The target is the Gp37 domain containing protein from Laribacter hongkongensis.

Target sequence: MLHQTEAGLIRQLQDSLPASVEVCGCPENREELRRPFDDGRVLVVYGGGKSAAPRDASGAGQYRSEEWMLVIQHAKRSRLIGLVDAVTLILTGFRPPGAAGRMRHVADSSPEVLDATWSLFQTWHIDAALVPLADPQDLHRFVPIFTKEP

Starting binder: SEDEDDEYLLRFARQMVRFILETDGGGEDSFEYFSSRLNWLARLLSDSAGYDPEYTAEDAIEFALREE

The two are predicted to dock like this:
Amino acid sequence: MLHQTEAGLIRQLQDSLPASVEVCGCPENREELRRPFDDGRVLVVYGGGKSAAPRDASGAGQYRSEEWMLVIQHAKRSRLIGLVDAVTLILTGFRPPGAAGRMRHVADSSPEVLDATWSLFQTWHIDAALVPLADPQDLHRFVPIFTKEP
Amino acid sequence: SEDEDDEYLLRFARQMVRFILETDGGGEDSFEYFSSRLNWLARLLSDSAGYDPEYTAEDAIEFALREE
């Protein structure tokens, strides 16, 4: 599911990139978007999804084609290019938790600079299986319902 | 400063919207798709301009494509 997929993408990138590279989800306000970072930053952004019709008449399950965007940033263009290559290699063939398959790279932007920060955007596709819960009491094992501090 | 954060957000949003448009091209399915992708940016833009619960991805697209 989305929370699981987002956490899985962040974890995969954190585990493989230097600890000095910040990896996080969408900033919640403009101050956080502009906030300085030390070495580099990767933002994981859910870009939306579209579900196929159920594969059988019961409607018991569906597949959702999801777009996930990455915003890859660095203060230096040459370092940005290296970080983009690293992210691309780390995610090529990766199967996020809750995904029905391996990630697929779709597009890169050109590098752009804004206030001394270089950015490049990527689009990736992930297929997710939407499967009914066998027991509703298990909901919290898969999705946090309440906000908790880590 | 808040003015610098707002200007950065606007310019960032324009870069991201342009990328989305270049990747997917035009069409009716593309618009629905853009509204889903831009929910995060629409929320940030709404917060910057004062809270507006009816601010939409269409508003964000129009705002980002305005050349100023």

Every structure and binding outcome here is a computer prediction, not a measurement.

## Round 1

E4->R/R11->F/L44->Y is predicted to bind far more loosely than the baseline, which is the starting design. Binder E4, in the N-terminal loop, forms a salt bridge with target R34, and arginine would replace that attraction with repulsion. Binder R11 on helix 1 rests against target L114, and binder L44 on helix 2 against target E28 and N29. Both become aromatic. The variant cannot be reliably placed on the target, so its contacts are unknown, and any of the three mutations could be responsible.

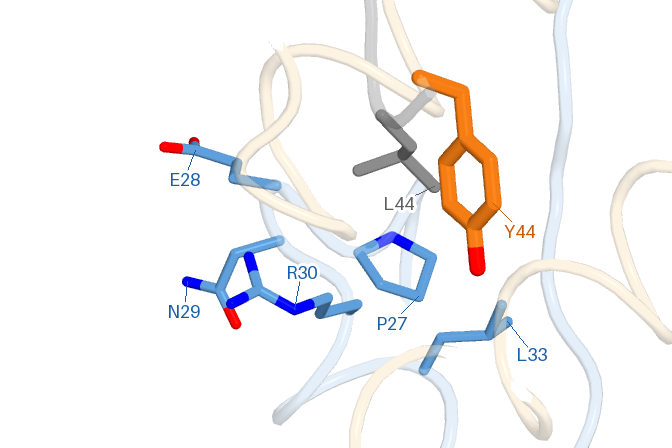
L44->Y laid onto the baseline pose near target E28 and N29, with the old side chain gray, the new one orange and target residues blue. In every panel, a dashed line is a polar contact in that particular model; the text goes by what most predictions agree on, which may be fewer bonds.

## Round 2

Against the target, the F34->S form is predicted to perform worse than the baseline. Binder F34, on helix 2, has no consistent contact with the target, and the variant's placement is uncertain, so contacts do not explain the loss. The ring may support the binder's own fold.

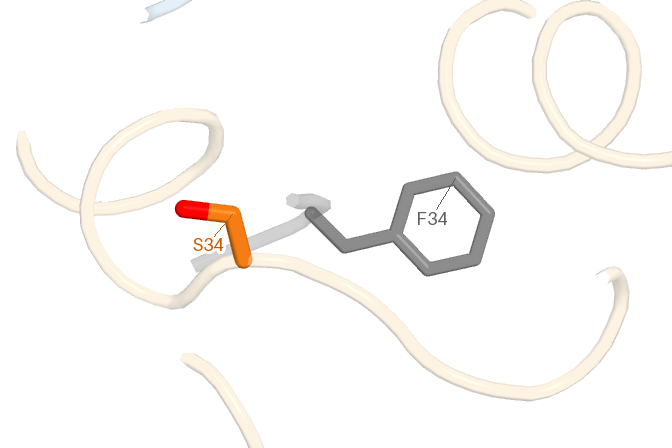
F34->S, with no target residue close enough to be drawn.

## Round 3

Introducing E2->Y/F12->I sharply lowers the binder's predicted affinity. Binder E2 only grazes target R30, whereas binder F12, on helix 1, sits against a hydrophobic patch formed by target L33, V71 and F121. Isoleucine is also hydrophobic, but shorter and branched, and may cover that patch poorly. This makes F12->I the likelier cause, though it is not tested alone and no dependable pose emerges.

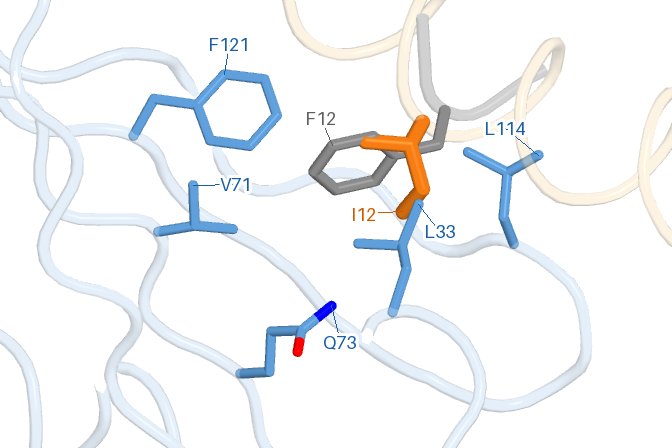
F12->I near target L33, V71 and F121.

## Round 4

E2->A/I20->Y/R37->E is predicted to bind more loosely than the baseline. Binder I20, on helix 1, touches target M69, where tyrosine needs more room. Binder R37, on helix 2, pairs with target E67, so glutamate would bring two negative charges together. Either change could matter more than trimming the peripheral binder E2, but the complex is too uncertain to tell.

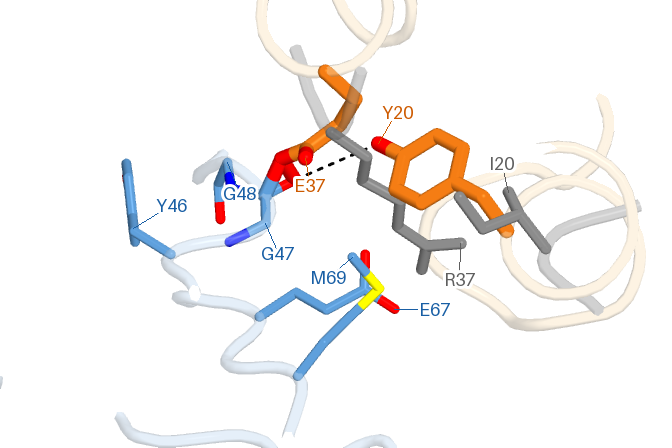
R37->E and I20->Y near target G47, E67 and M69.

## Round 5

The Y8->F/F12->M/R37->K form is predicted to perform far worse than the baseline. All three mutations look conservative. Yet binder Y8, on helix 1, loses its hydroxyl amid target L33, R34, L114 and D115. Binder F12 trades a rigid ring for a flexible chain, and binder R37 keeps its charge in a different shape. With no credible pose, the cause stays open, but preserving side-chain class evidently does not guarantee a preserved fit.

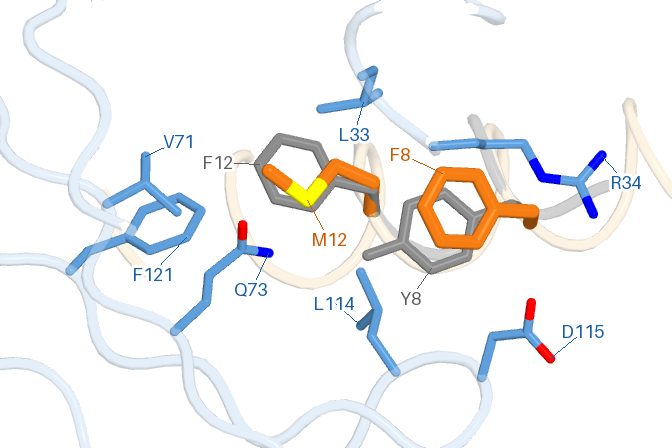
Y8->F and F12->M near target L33, R34, L114 and F121.

## Round 6

Introducing D6->P/R11->L/L44->G greatly reduces predicted affinity. Proline cannot maintain the salt bridge from binder D6 to target R30, and it restricts the loop's backbone. Leucine at binder position 11 looks compatible with target L114. Glycine at binder position 44 removes the side chain facing target E28 and N29 and may destabilize helix 2. These remain inferences, since the variant finds no convincing binding position.

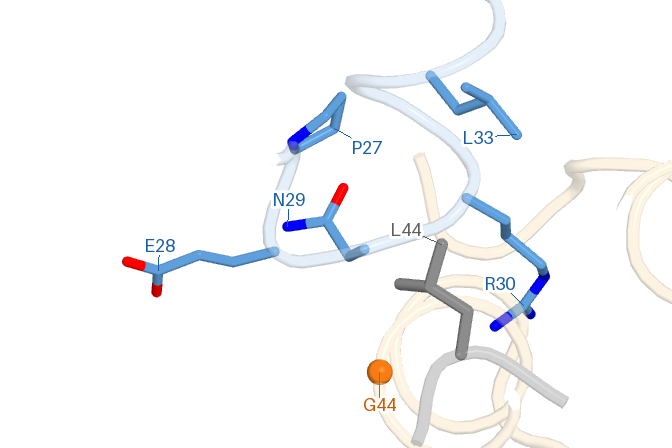
L44->G laid onto the baseline pose near target E28 and N29.

## Round 7

The prediction flags L44->I/S48->D as probably looser than the baseline. Aspartate in place of binder S48 might be expected to attract its neighbor, target R30. However, it also adds a negative charge beside binder D47, and both new residues suit a helix less well than leucine does. Neither effect can be checked, because the pose is unreliable. The starting design remains the baseline.

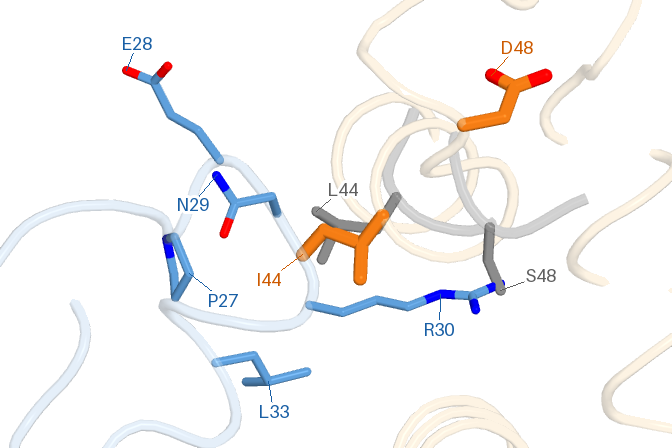
L44->I and S48->D near target E28, N29 and R30.

## Round 8

Against the target, the F19->H/R37->S form is predicted to perform better, and it becomes the baseline. On helix 1, binder H19 keeps the old ring's contacts with target A107, D108, S109, F121 and Q122. It loses target M69 but adds a hydrogen bond to target T123. A polar ring plausibly suits this partly polar surface.

Binder S37 gives up the salt bridge to target E67. It retains the backbone-to-backbone hydrogen bond with target G47 and adds a side-chain bond to the same backbone. Elsewhere, binder R18 and E32 gain salt bridges to target E112 and K50, respectively, and binder Q15 bonds to the backbone of target S119, while the N-terminal loop loses some contacts. Neither mutation can be credited alone, but the salt bridge at binder position 37 is dispensable in this combination.

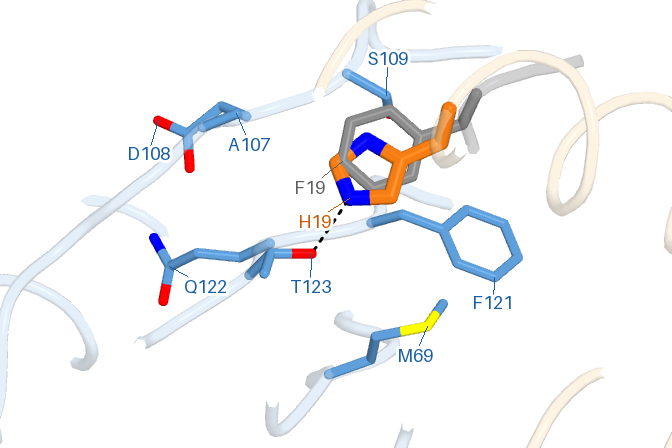
F19->H near target A107, S109, F121 and T123.

## Round 9

Introducing D5->G leaves predicted affinity about the same, and the mutation is not kept. Binder D5 forms a salt bridge with target R34, which glycine merely brushes. An exposed ion pair on a loop often contributes little, because water competes for both charges, and that may be the case here.

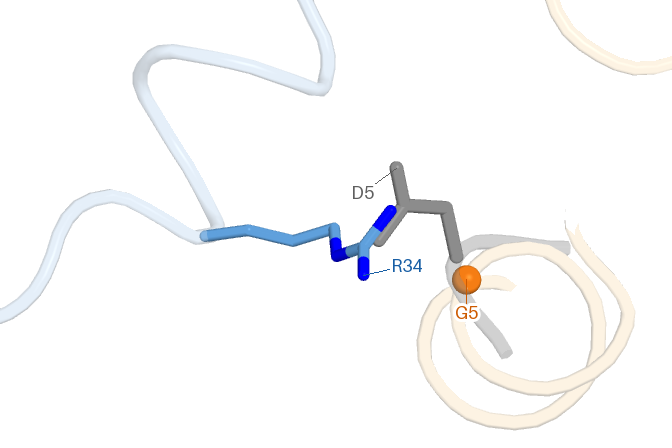
D5->G near target R34.

## Round 10

D5->L/L9->V/Y33->F is predicted to bind more tightly than the baseline, and all three mutations are carried forward. Binder L5 abandons the salt bridge to target R34 and makes no lasting contact. On helix 1, binder V9 leans against target R30, whereas leucine only skimmed target L33. On helix 2, binder F33 stays against target K50 but loses tyrosine's contact with target E67 and its backbone bond to target G48.

Binder F34 now reaches target G47, and binder D47 meets target N29 and bonds to the backbone of target R30. The gain may come from this slight reseating, but no single mutation is isolated.

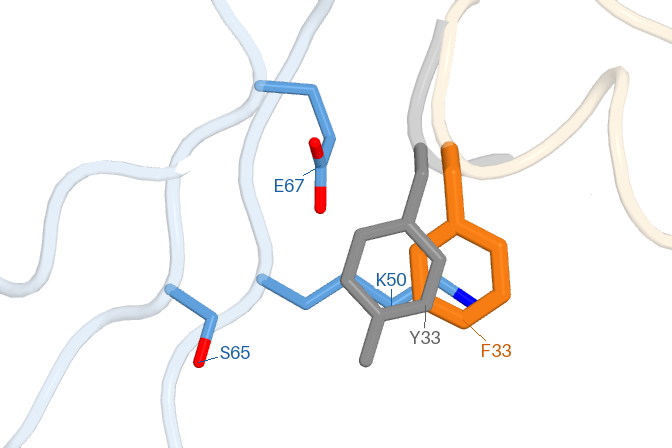
Y33->F near target K50 and E67.

## Round 11

The F33->L/D47->E form is predicted to perform on a par with the baseline, which stays in place. Binder L33 still lies against target K50 and restores the backbone bond to target G48, so a ring seems unnecessary here. The longer binder E47 keeps aspartate's interactions and adds packing against target R30. Other contacts are exchanged, with binder I20 gaining target M69 and binder F34 losing target G47.

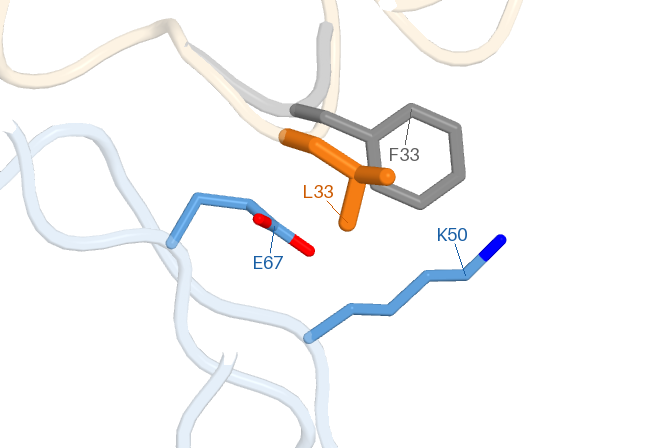
F33->L near target K50 and E67.

## Round 12

Introducing D6->E/Y8->E/M16->R causes a steep drop in predicted affinity. Binder position 6 keeps a charge suited to target R30, but the other mutations put charges on the packing face of helix 1. Glutamate replaces binder Y8 beside target L33, L114 and the acidic D115, and arginine replaces binder M16 against target M69 and F121. Burying these charges is probably costly, though there is no trustworthy pose to confirm it.

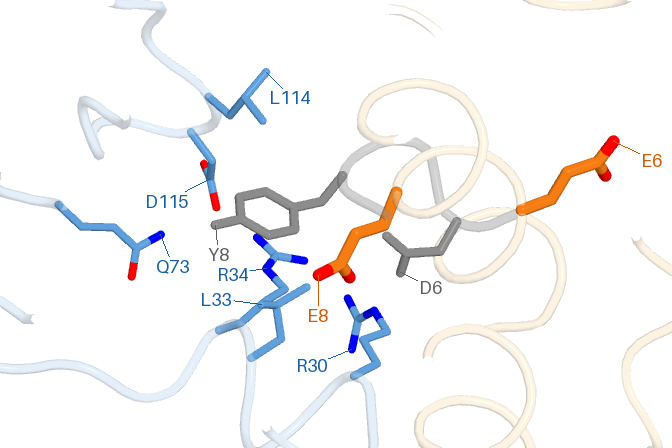
Y8->E and D6->E laid onto the baseline pose near target R30, L33, L114 and D115.

## Round 13

The prediction flags Y8->H/L44->Y as probably far looser than the baseline, and the variant's placement is unresolved. Histidine may be too small to span target L33, R34, L114 and D115 as binder Y8 does. Tyrosine may crowd target N29, which binder L44 touches. Every variant at either position has lost ground, but always alongside other mutations.

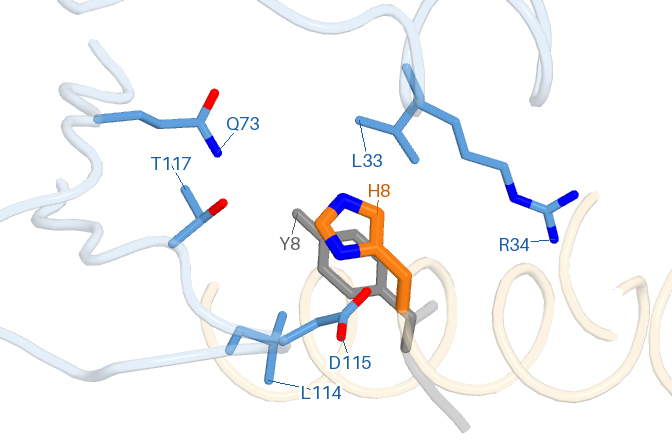
Y8->H near target L33, R34, L114 and D115.

## Round 14

Against the target, the S37->A form is predicted to perform better, and it becomes the baseline. Binder A37 no longer presses its side chain against target G47 but keeps the backbone hydrogen bond. Binder S36 now packs there, binder I20 touches target M69, and binder Q15 loses its bond to target S119.

This single mutation shows that the hydroxyl is unnecessary. A small side chain may let the two backbones settle together, and alanine also favors a helix. That reading fits the poorer variants carrying long glutamate or lysine here, although both include other mutations.

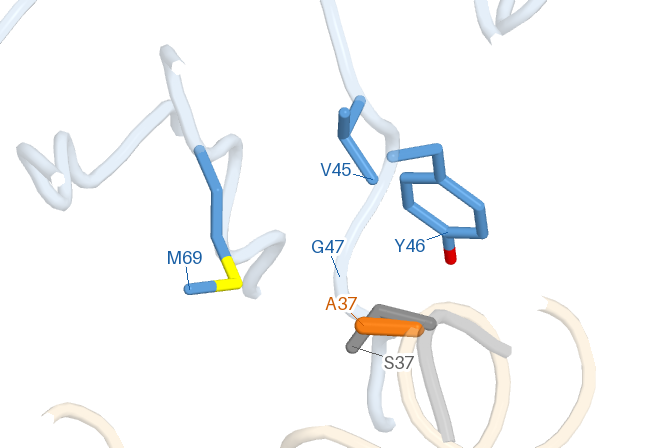
S37->A near target Y46, G47 and M69.

## Round 15

Introducing F34->S/E58->R lowers predicted affinity. Unlike in round 2, binder F34 now covers target G47, E67, M69 and T123, and serine replaces all that packing with a hydrogen bond to target E67. New salt bridges from binder E2 and E4 do not compensate, and binder D6 and D47 lose contacts. Binder position 58, on helix 3, has no stable target contact in either form. Since F34->S also fares worse alone in round 2, the missing ring is the likelier cause.

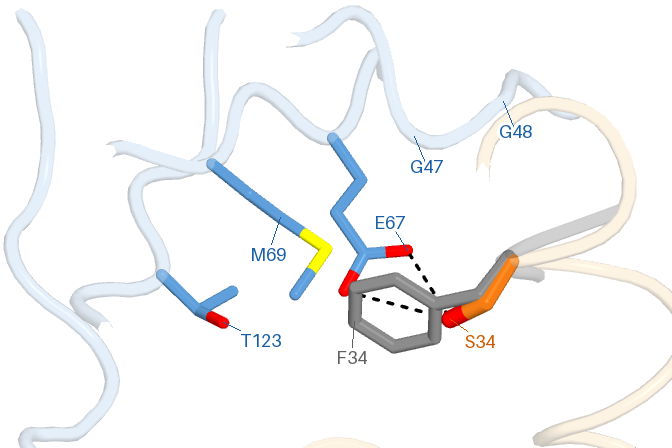
F34->S near target G47, E67, M69 and T123.

## Round 16

Q15->L/T23->V is probably indistinguishable from the baseline in predicted binding, and is not adopted. Both mutations remove polar groups from helix 1. Binder L15 still packs against target E112 and F121 but cannot hydrogen-bond to the glutamate, which also loses its salt bridge with binder R18. Binder V23 keeps target T123 and loses target A107. A new backbone bond between binder S48 and target R30 may help offset these losses.

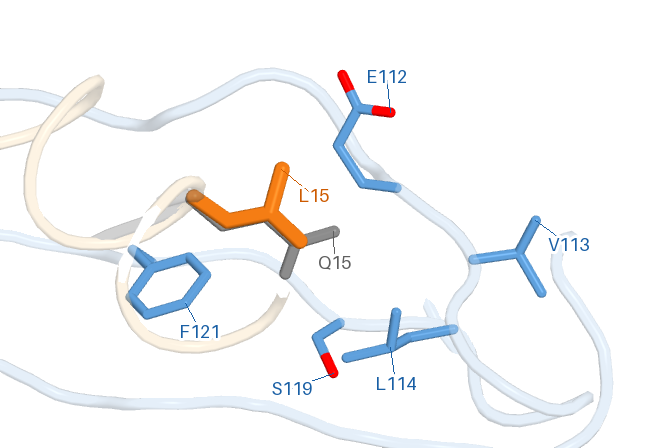
Q15->L near target E112 and F121.

## What the predictions favor

The best design is the round 14 baseline, carrying D5->L/L9->V/F19->H/Y33->F/R37->A. It is predicted to bind far better than the starting design, with a confidently modelled interface.

Final binder: SEDELDEYVLRFARQMVRHILETDGGGEDSFEFFSSALNWLARLLSDSAGYDPEYTAEDAIEFALREE

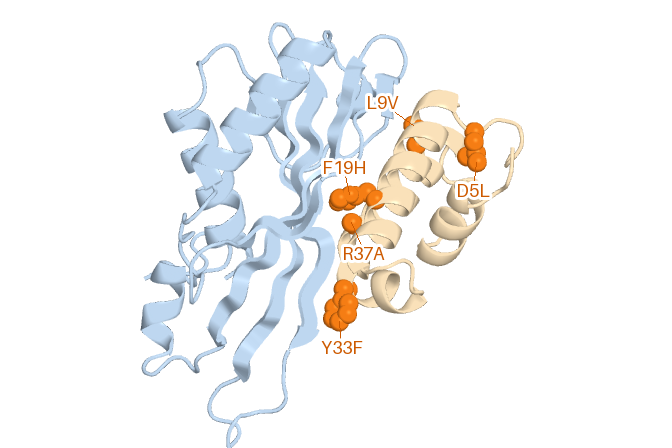
The final complex, with the target pale blue, the binder pale orange and side chains that differ from the start as orange spheres.

On helix 1, the predictions favor large, uncharged side chains against the target's hydrophobic surface: binder Y8 at target L33 and L114, binder F12 at target L33, V71 and F121, and binder M16 and I20 at target M69. This evidence comes from combined mutations, as does the support for a polar ring, binder H19, beside target T123.

On helix 2, they favor small residues at binder positions 35 to 37, especially alanine at 37, where the backbone bonds to target G47. Binder F34 supplies aromatic packing alongside, and phenylalanine or leucine at binder position 33 suits target K50. Binder W40, never mutated, lies against target C26, P27 and V45, and binder L44 is best left against target N29.

Around the edge, complementary charges pair binder D6 with target R30 and R34, binder R18 with target E112, and binder E32 with target K50. Binder positions 5, 15, 23 and 47 appear tolerant. The predictions argue against adding charges to the hydrophobic face, shrinking the aromatics at binder positions 8, 12 and 34, or giving up broad packing for a lone polar bond.